# Side-chain substitutions in a minibinder against a Pseudoclavibacter peroxiredoxin

The target was a thioredoxin-dependent peroxiredoxin from Pseudoclavibacter, with this sequence: MVTTLSVGDSAPDFALTDQHGEIIRLSDLAGSPVVVYFYPKAGTRKCTQQACDFRDNYAALSDAGVTVLGISLDQPRELAIFGEEQQVPYSLLSDSGATAMEWGAWGERPVAGIAGTGVIRSTFIVDASGKLSWVAYDIDPDGHVEELRATLGI

The starting design was an 82-residue minibinder: SNHFSLSQLRRLREEALEIKADHERYVQSPEFRQFYRDLEEEYGRGEISKDEALDIRESLEENIYNEFVFRMGQAVEEARRQ

Folding the sequences together gives this model.
């Protein structure tokens, strides 16, 4: 069963390990906006582009009080390597797949006619009250962070 | 930390080997190998760019990786419910 989320829904909570071995719980971040994005695999070209675009805009996001969380199925050690290589200044979180499923960011992902399943590249804004204020499934990284900043008014 | 019994560890190992074997059968299948040859031919004919070919290859690798890790995670969760 595919679960998709909508603007106005309560964001499903999670507690995931980041690239430094620390537990990050979404509900602990209430009181300020949180950008949650899902990507298929650390180190591929599109996933690297997306992480780097967030990195390059992090100063503006952080100055506005916005937390950024990137979520994939990579292990914390793999995320530590990726984060160090790309100098990612925000949290990269390790998911078993359960969080991606709960957020509707897991599903059919055909590639050039080949059936497949995986993490659907998706971005969410969780507002200060824990509600989804923006939901984007199946995004292309090109221009994405610019669009996100426009939505946040920064 | 989580502790698994010896029987749970054996079951996880057996399931991990089955998952790895299924993965190898898939990536060595005639259909999958033919897809890669077709992709190389399209690139060689100029029908797709180098970047497009790389994006397609990496997206397939992302799926294969995700399916493997997801199945391993499910196996761990099933063992815990034992």
């Amino acid at each position: 069963m595919v679960t998709t989320l909508s603007v106005g829904d309560s964001a499903p909570d999670f507690a995931l390990t980041d690239q430094h071995g620390e537990i990050i719980r979404l509900s602990d971040l209430a009181g300020s906006p949180v950008v949650v994005y899902f990507y298929p695999k650390a180190g591929t070209r599109k996933c690297t582009q997306q992480a780097c675009d967030f990195r390059d805009n992090y100063a503006a996001l952080s100055d506005a009080g916005v937390t950024v969380l990137g979520i994939s199925l990579d292990q914390p050690r793999e995320l530590a390597i990726f984060g160090e290589e790309q100098q990612v200044p925000y949290s990269l979180l390790s998911d078993s797949g359960a969080t991606a499923m709960e957020w509707g960011a897991w599903g059919e992902r055909p590639v050039a006619g080949i059936a497949g399943t995986g993490v659907i590249r998706s971005t969410f804004i969780v507002d200060a009250s824990g509600k989804l204020s923006w939901v984007a499934y199946d995004i292309d990284p090109d221009g994405h962070v610019e669009e996100l900043r426009a939505t946040l008014g920064i | 930390s989580n502790h698994f019994s010896l029987s749970q560890l054996r079951r996880l190992r057996e399931e991990a080997l089955e998952i790895k074997a299924d993965h190898e059968r898939y990536v060595q299948s005639p259909e999958f190998r033919q897809f890669y040859r077709d992709l190389e031919e399209e690139y060689g004919r100029g029908e797709i760019s180098k970047d497009e070919a790389l994006d397609i290859r990496e997206s397939l690798e992302e799926n294969i990786y995700n399916e493997f890790v997801f199945r391993m995670g499910q196996a761990v969760e099933e063992a815990r419910r034992q």

The site consisted largely of target loops, against which the binder laid its third helix. At one end, binder Asp51, Leu54, Asp55 and Glu58 gathered around target Arg45. In the middle, binder Glu62, Asn63, Asn66 and Glu67 made hydrogen bonds, many to the target backbone, while binder Tyr65 reached target Asp74 and Glu78. Farther along, binder Val69 and Phe70 covered a nonpolar target patch including Leu73, Met101 and Trp106. From the binder's second helix, Phe35 touched target Ala112 and Ile114.

All structures and changes in binding were computed, and none was checked by experiment. Each mutant was made from the best design so far and compared with it.

## Glu58→Phe/Asn63→Trp

Glu58→Phe/Asn63→Trp was predicted to destabilize the complex severely. Binder Glu58 had hydrogen-bonded to the backbone of target Arg45, and binder Asn63 to both the backbone and side chain of target Arg109. The mutant could not be placed reliably on the target. Large rings probably could not replace these polar contacts, although the two effects were not separated. The starting design was retained.

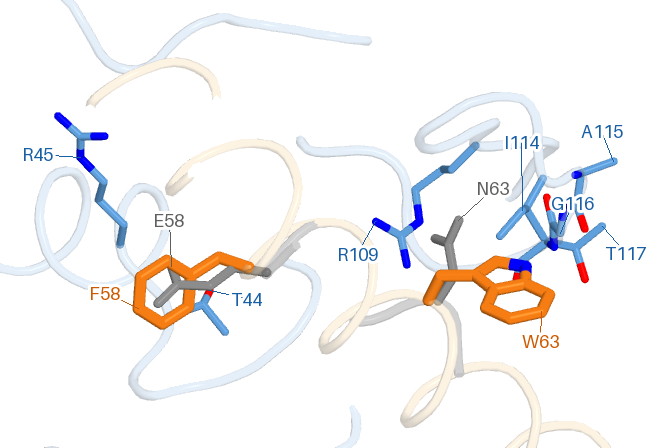
Binder Asn63→Trp and Glu58→Phe near target Thr44, Arg45, Arg109 and Gly116, with old side chains gray, new ones orange and target residues blue. Only one of the repeated predictions is pictured each time, with dashes for its possible hydrogen bonds; a bond that most other predictions lack is treated as absent in the text.

## Phe35→Tyr/Phe70→Tyr

With Phe35→Tyr/Phe70→Tyr, predicted binding was essentially unchanged, and the pair was not kept. Binder Tyr35 still touched target Ile114 but not Ala112, and binder Tyr70 held target Met101 and Trp106 but not Gly97. Binder Glu67 also lost its contacts with target Thr117. The remaining packing against large nonpolar side chains apparently sufficed.

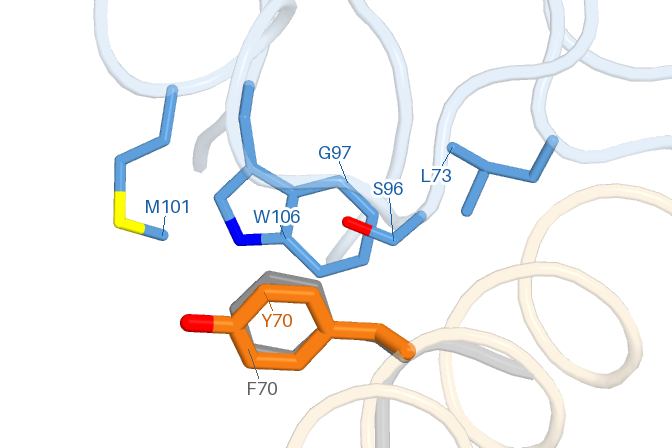
Binder Phe70→Tyr beside target Gly97, Met101 and Trp106.

## Leu54→Glu/Glu62→Tyr

The Leu54→Glu/Glu62→Tyr mutant was far less likely to bind, by the model, and was discarded. Binder Leu54 had rested on target Arg45. Binder Glu62 had lain against target Pro40, with a hydrogen bond to target Thr44 and a salt bridge to target Arg109. No dependable bound structure emerged, so disruption of this polar network was a plausible cause but not an isolated one.

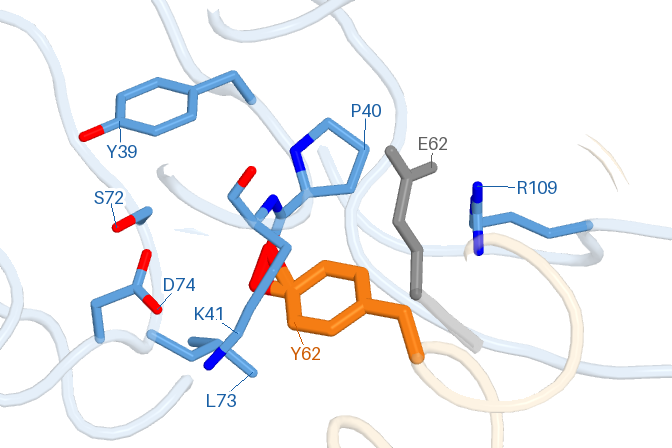
Binder Glu62→Tyr with target Pro40, Lys41, Leu73 and Arg109.

## Glu62→Phe/Phe70→Glu

The modelled interface deteriorated sharply with Glu62→Phe/Phe70→Glu, and neither mutation was kept. The binding geometry was too uncertain to assign contacts. Phenylalanine at binder position 62 could not reproduce the hydrogen bond to target Thr44, while glutamate at 70 would bring a charge to target Met101 and Trp106. Either mismatch could have contributed.

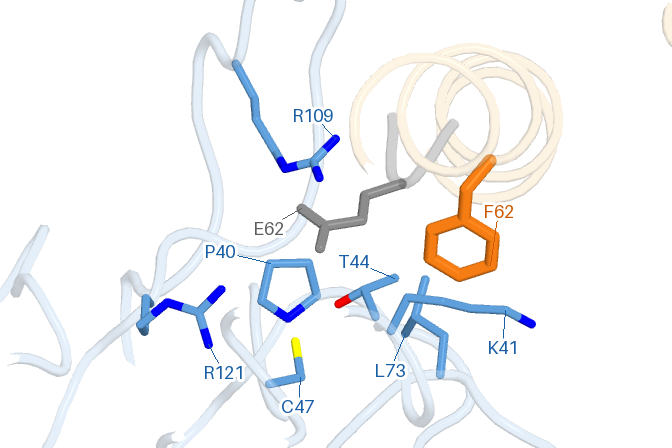
Binder Glu62→Phe among target Pro40, Thr44 and Arg109.

## Tyr26→Ala/Leu54→Trp

Tyr26→Ala/Leu54→Trp left the predicted stability about the same and was not adopted. Tyr26, in the binder's first helix, had only grazed target Ile114, so alanine gave up little. Binder Trp54 lay against target Arg45 as leucine had. Binder Asp55 gained contact with target Lys46, while binder Asp51 and Glu58 each lost part of their hold on target Arg45. There seemed to be room for a large ring, but no reward for it.

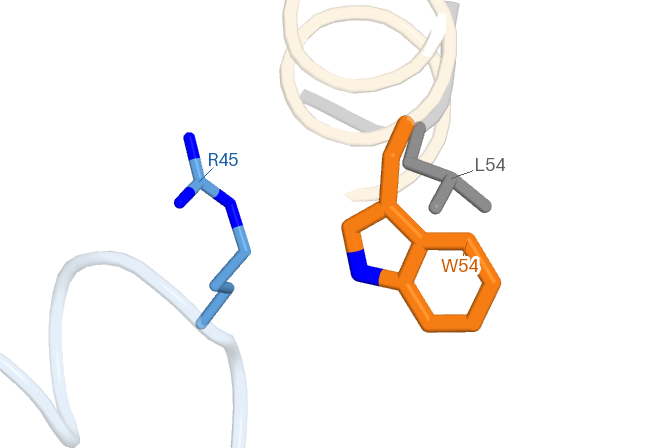
Binder Leu54→Trp next to target Arg45.

## Tyr26→Leu/Glu62→Leu

A large destabilization was predicted for Tyr26→Leu/Glu62→Leu, which was rejected. Binder Leu62 packed against target Pro40, Lys41, Thr44 and Arg109, but the hydrogen bond and salt bridge were gone. Backbone hydrogen bonds involving target Arg45 and Thr117 also disappeared. Binder Leu26 made no lasting contact, but the same had been tolerated with alanine. Position 62 was therefore the likelier cause, suggesting that packing could not replace polar bonding there.

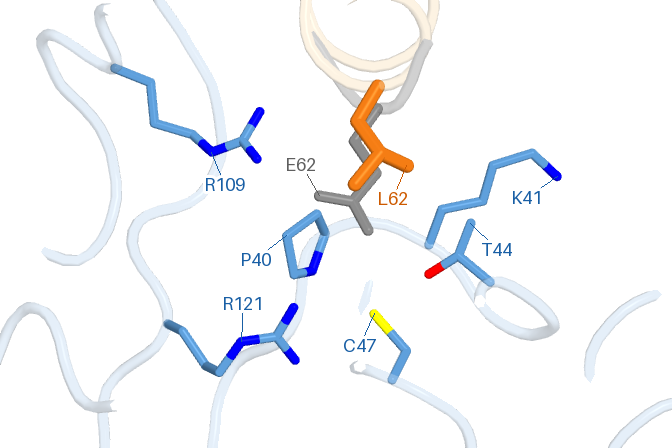
Binder Glu62→Leu with target Pro40, Lys41, Thr44 and Arg109.

## Phe70→Val

By the model, the Phe70→Val mutant was about as likely to bind as the starting design, which remained the reference. Valine lost target Gly97 but still reached target Met101 and Trp106, so an aromatic ring appeared unnecessary. Nearby, binder Tyr65 exchanged its hydrogen bond to target Asp74 for one to the backbone of target Leu73, and binder Glu67 gained one to target Thr117.

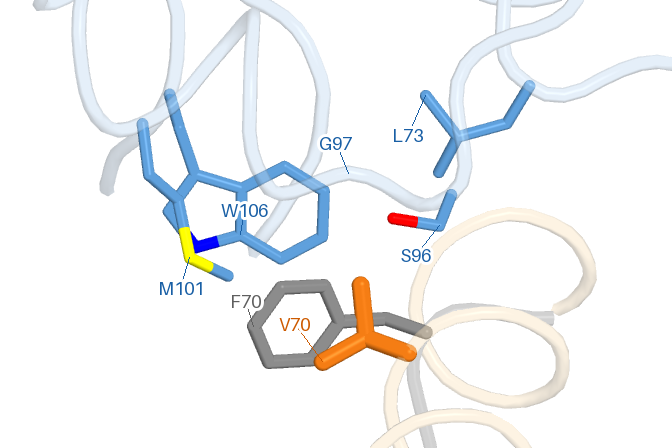
Binder Phe70→Val facing target Leu73, Gly97, Met101 and Trp106.

## Glu62→Gln

Glu62→Gln made no appreciable difference to predicted binding and was not carried forward. Glutamine preserved the hydrogen bond to target Thr44 and replaced the salt bridge to target Arg109 with a hydrogen bond. Set beside the leucine mutant, this suggested that binder position 62 depended more on well-placed hydrogen bonds than on negative charge.

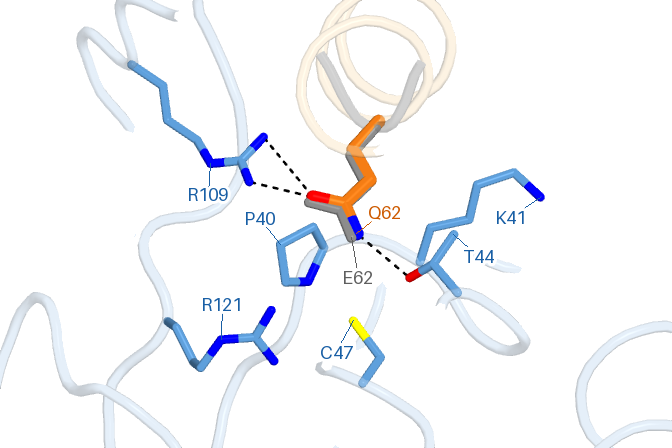
Binder Glu62→Gln alongside target Pro40, Thr44 and Arg109.

## Leu54→Ile/Val69→Ile

The modelled interface neither improved nor deteriorated with Leu54→Ile/Val69→Ile, and the pair was set aside. Binder Ile54 only brushed target Arg45, while binder Ile69 met target Leu73 as valine had. Both mutations conserved aliphatic character, and neither reached a new partner.

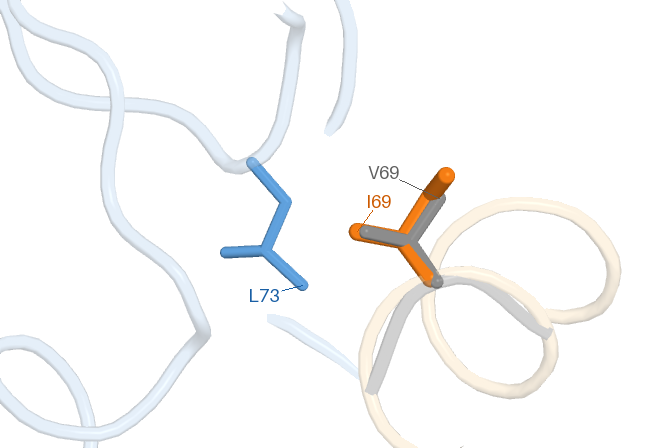
Binder Val69→Ile beside target Leu73.

## Ser59→Glu/Asn66→Ser

Ser59→Glu/Asn66→Ser was predicted to be roughly neutral and was not retained. Binder Glu59 kept its contact with target Val111 and added a salt bridge to target Lys46 and a backbone hydrogen bond with target Arg109. The shorter binder Ser66 held target Pro40 and Trp106 but lost target Leu73, Gly118 and Val119. Binder Asp51 and Asn63 also shed contacts. Gains and losses may have cancelled.

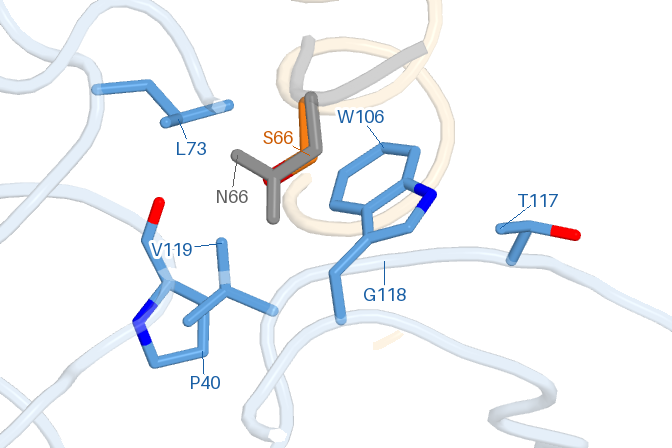
Binder Asn66→Ser among target Pro40, Leu73, Trp106 and Val119.

## Glu42→Arg/Tyr65→His

Glu42→Arg/Tyr65→His was predicted to stabilize the complex, and this mutant became the best design so far. Binder His65 gave up tyrosine's hydrogen bonds to target Asp74 and Glu78, stayed against target Lys41 and Asp74, and added contact with target Leu73. Elsewhere, binder Phe35 replaced binder Leu60 against target Val111.

Position 42, in the binder's second helix, had no persistent target contact before or after. The smaller ring at 65 may have fitted better, or the charge reversal at 42 may have acted indirectly, but neither was tested alone.

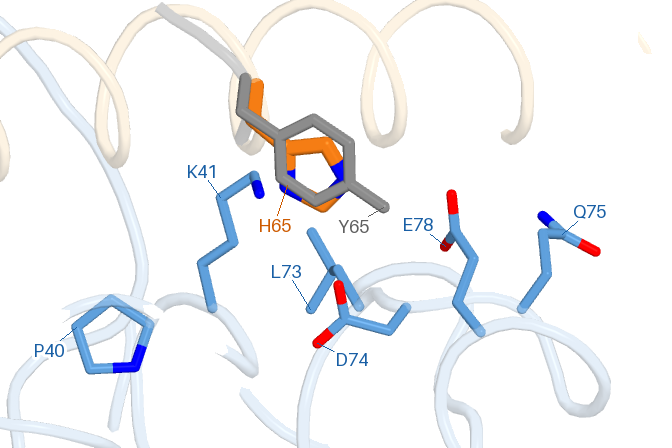
Binder Tyr65→His with target Lys41, Leu73, Asp74 and Glu78.

## Phe35→Ile/Phe70→Trp

Adding Phe35→Ile/Phe70→Trp to that design left predicted binding much as it was, so neither was kept. Binder Ile35 retained target Ile114 but lost target Val111 and Ala112, while binder Leu60 returned to target Val111, perhaps compensating. Binder Trp70 touched the same residues as phenylalanine despite its larger ring system.

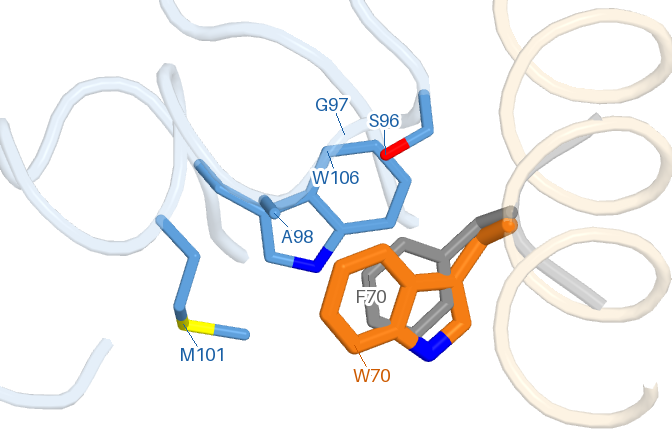
Binder Phe70→Trp near target Gly97, Met101 and Trp106.

## Phe35→Leu/Glu58→Lys

Phe35→Leu/Glu58→Lys made binding less likely, by the model, and was dropped. Binder Leu35 kept only target Ile114, as the tolerated isoleucine had. Binder Lys58 lost the hydrogen bond to the backbone of target Arg45 and scarcely reached target Thr44, and binder Asp51 and Leu54 no longer packed against that arginine. A positive charge beside target Arg45 was thus the more probable cause.

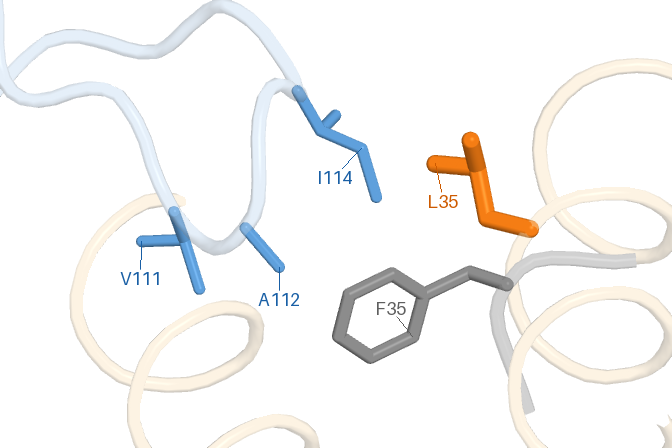
Binder Phe35→Leu opposite target Val111, Ala112 and Ile114.

## Glu15→Leu/Leu54→Ile

The modelled interface improved with Glu15→Leu/Leu54→Ile, and both mutations were carried forward. The contacts did not explain why. Binder Ile54 rested on target Arg45 just as leucine had, and position 15, in the binder's first helix, had no regular partner on the target in either form. Ile54 had earlier appeared in a neutral pair, so an effect of Leu15 on the binder's own fold was possible but unproven.

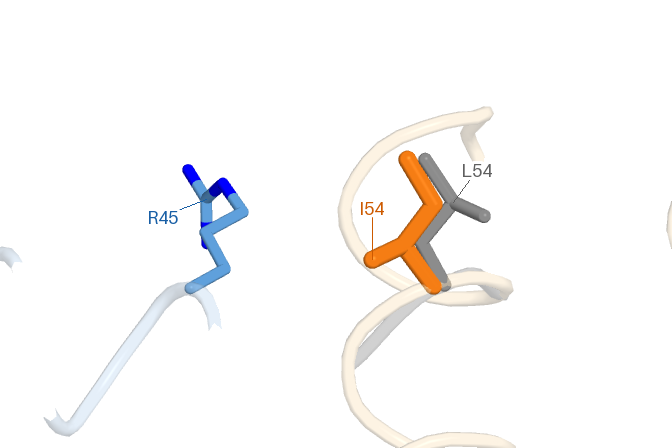
Binder Leu54→Ile next to target Arg45.

## Glu41→Ala

Glu41→Ala had no clear effect on predicted stability and was not adopted. Neither side chain at this position in the binder's second helix made sustained contact with the target, consistent with the neutral result.

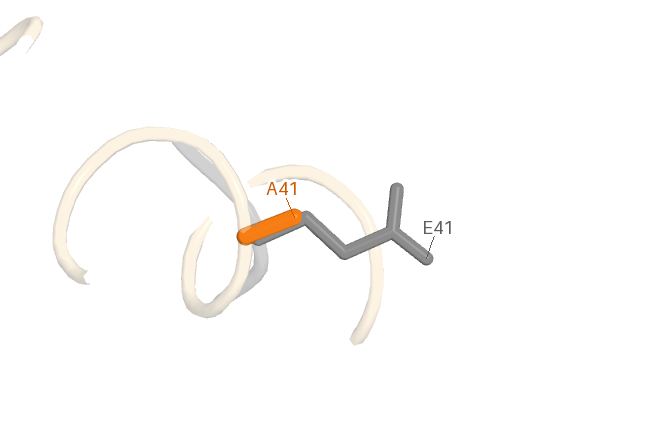
Binder Glu41→Ala, with no target residue near enough to be drawn.

## Asn66→Tyr/Phe70→Tyr

Asn66→Tyr/Phe70→Tyr was predicted to destabilize the complex greatly and was rejected. Binder Tyr66 kept the hydrogen bonds to the backbone of target Pro40 and Val119, but its neighbours fared poorly. Binder Tyr70 came away from the target, binder His65 lost target Leu73 and Asp74, and binder Glu67 lost its bond to the backbone of target Thr117. Because Tyr70 had been tolerated before, bulk at position 66 probably displaced this end of the helix.

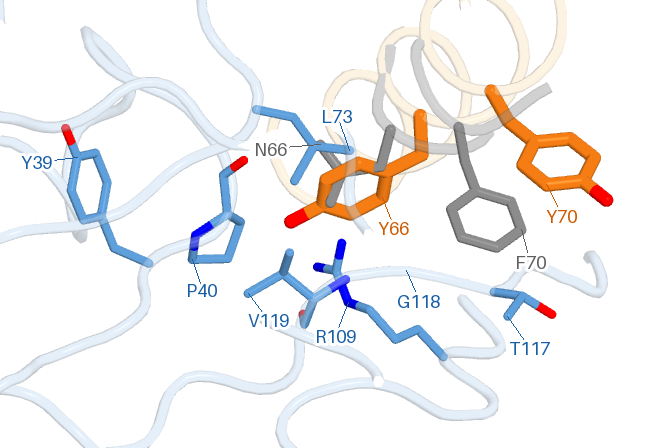
Binder Asn66→Tyr and Phe70→Tyr with target Pro40, Leu73, Arg109 and Val119.

## Asn63→His/Phe70→His

With Asn63→His/Phe70→His the modelled interface deteriorated, and the best design so far stood. Binder His63 bonded to the backbone of target Thr117 but lost asparagine's hydrogen bonds to target Arg109. Binder His70 kept target Met101 and Trp106 and lost Gly97, as the tolerated valine had. This pointed toward position 63, although a more polar ring at 70 may also have carried a cost.

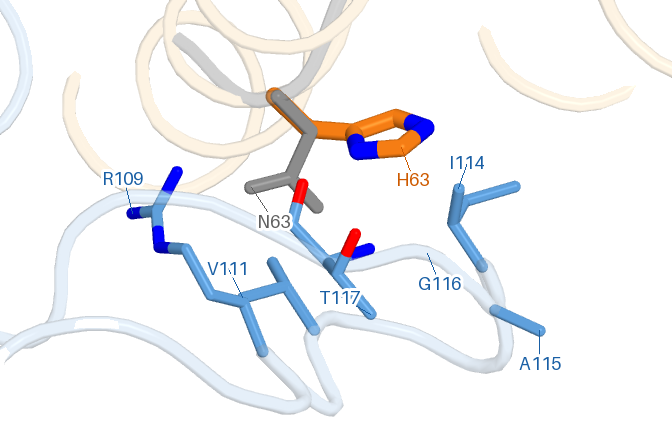
Binder Asn63→His beside target Arg109, Gly116 and Thr117.

## Phe32→Ile

The Phe32→Ile mutant was more likely to bind, by the model, and was kept. Phe32, in the binder's second helix, had made no stable target contact, whereas isoleucine lightly touched target Ile114. The gain belonged to this mutation alone, but so faint a contact hardly explained it. The helix may have settled better against the target loop.

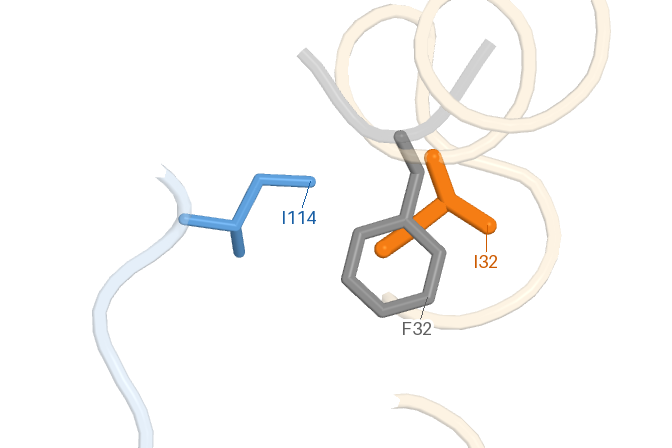
Binder Phe32→Ile near target Ile114.

## The resulting design and the target's preferences

The best design overall carried Glu15→Leu/Phe32→Ile/Glu42→Arg/Leu54→Ile/Tyr65→His. Its interface was modelled with confidence, and it was predicted to be far more likely to bind than the starting design.

Its sequence was: SNHFSLSQLRRLRELALEIKADHERYVQSPEIRQFYRDLEERYGRGEISKDEAIDIRESLEENIHNEFVFRMGQAVEEARRQ

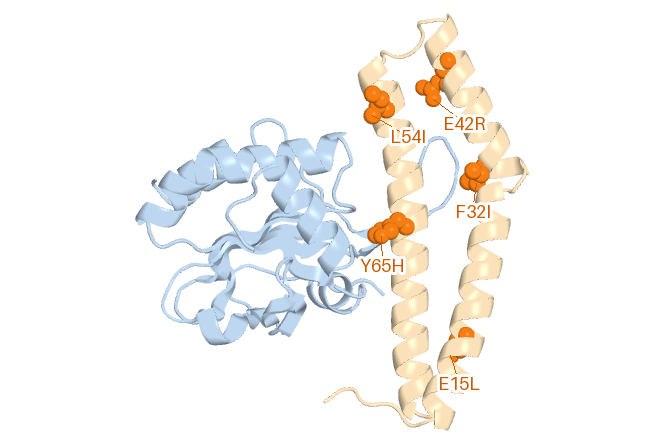
The whole complex, with the target pale blue, the binder pale orange and side chains that differ from the starting design as orange spheres.

The predictions favored a helix with a polar center matched to the target's loops. Binder position 62 suited glutamate or glutamine, bonding to target Thr44 and Arg109. Position 63 suited asparagine, also bonding to target Arg109, and position 66 a small polar residue able to reach the target backbone. Acidic binder residues at 51, 55 and 58 complemented target Arg45, although only 58 was varied.

The binder's flanks were more permissive. Position 70 accepted valine or a largely nonpolar ring against target Met101 and Trp106, and positions 35 and 54 accepted several hydrophobic shapes. The predictions also favored binder Ile32, His65 together with Arg42, and Ile54 together with Leu15.

The binder changes to avoid, each inferred from paired mutations, were leucine or an aromatic ring at 62, a ring at 63 or 66, and lysine or phenylalanine at 58. A charge at 70 also remained suspect.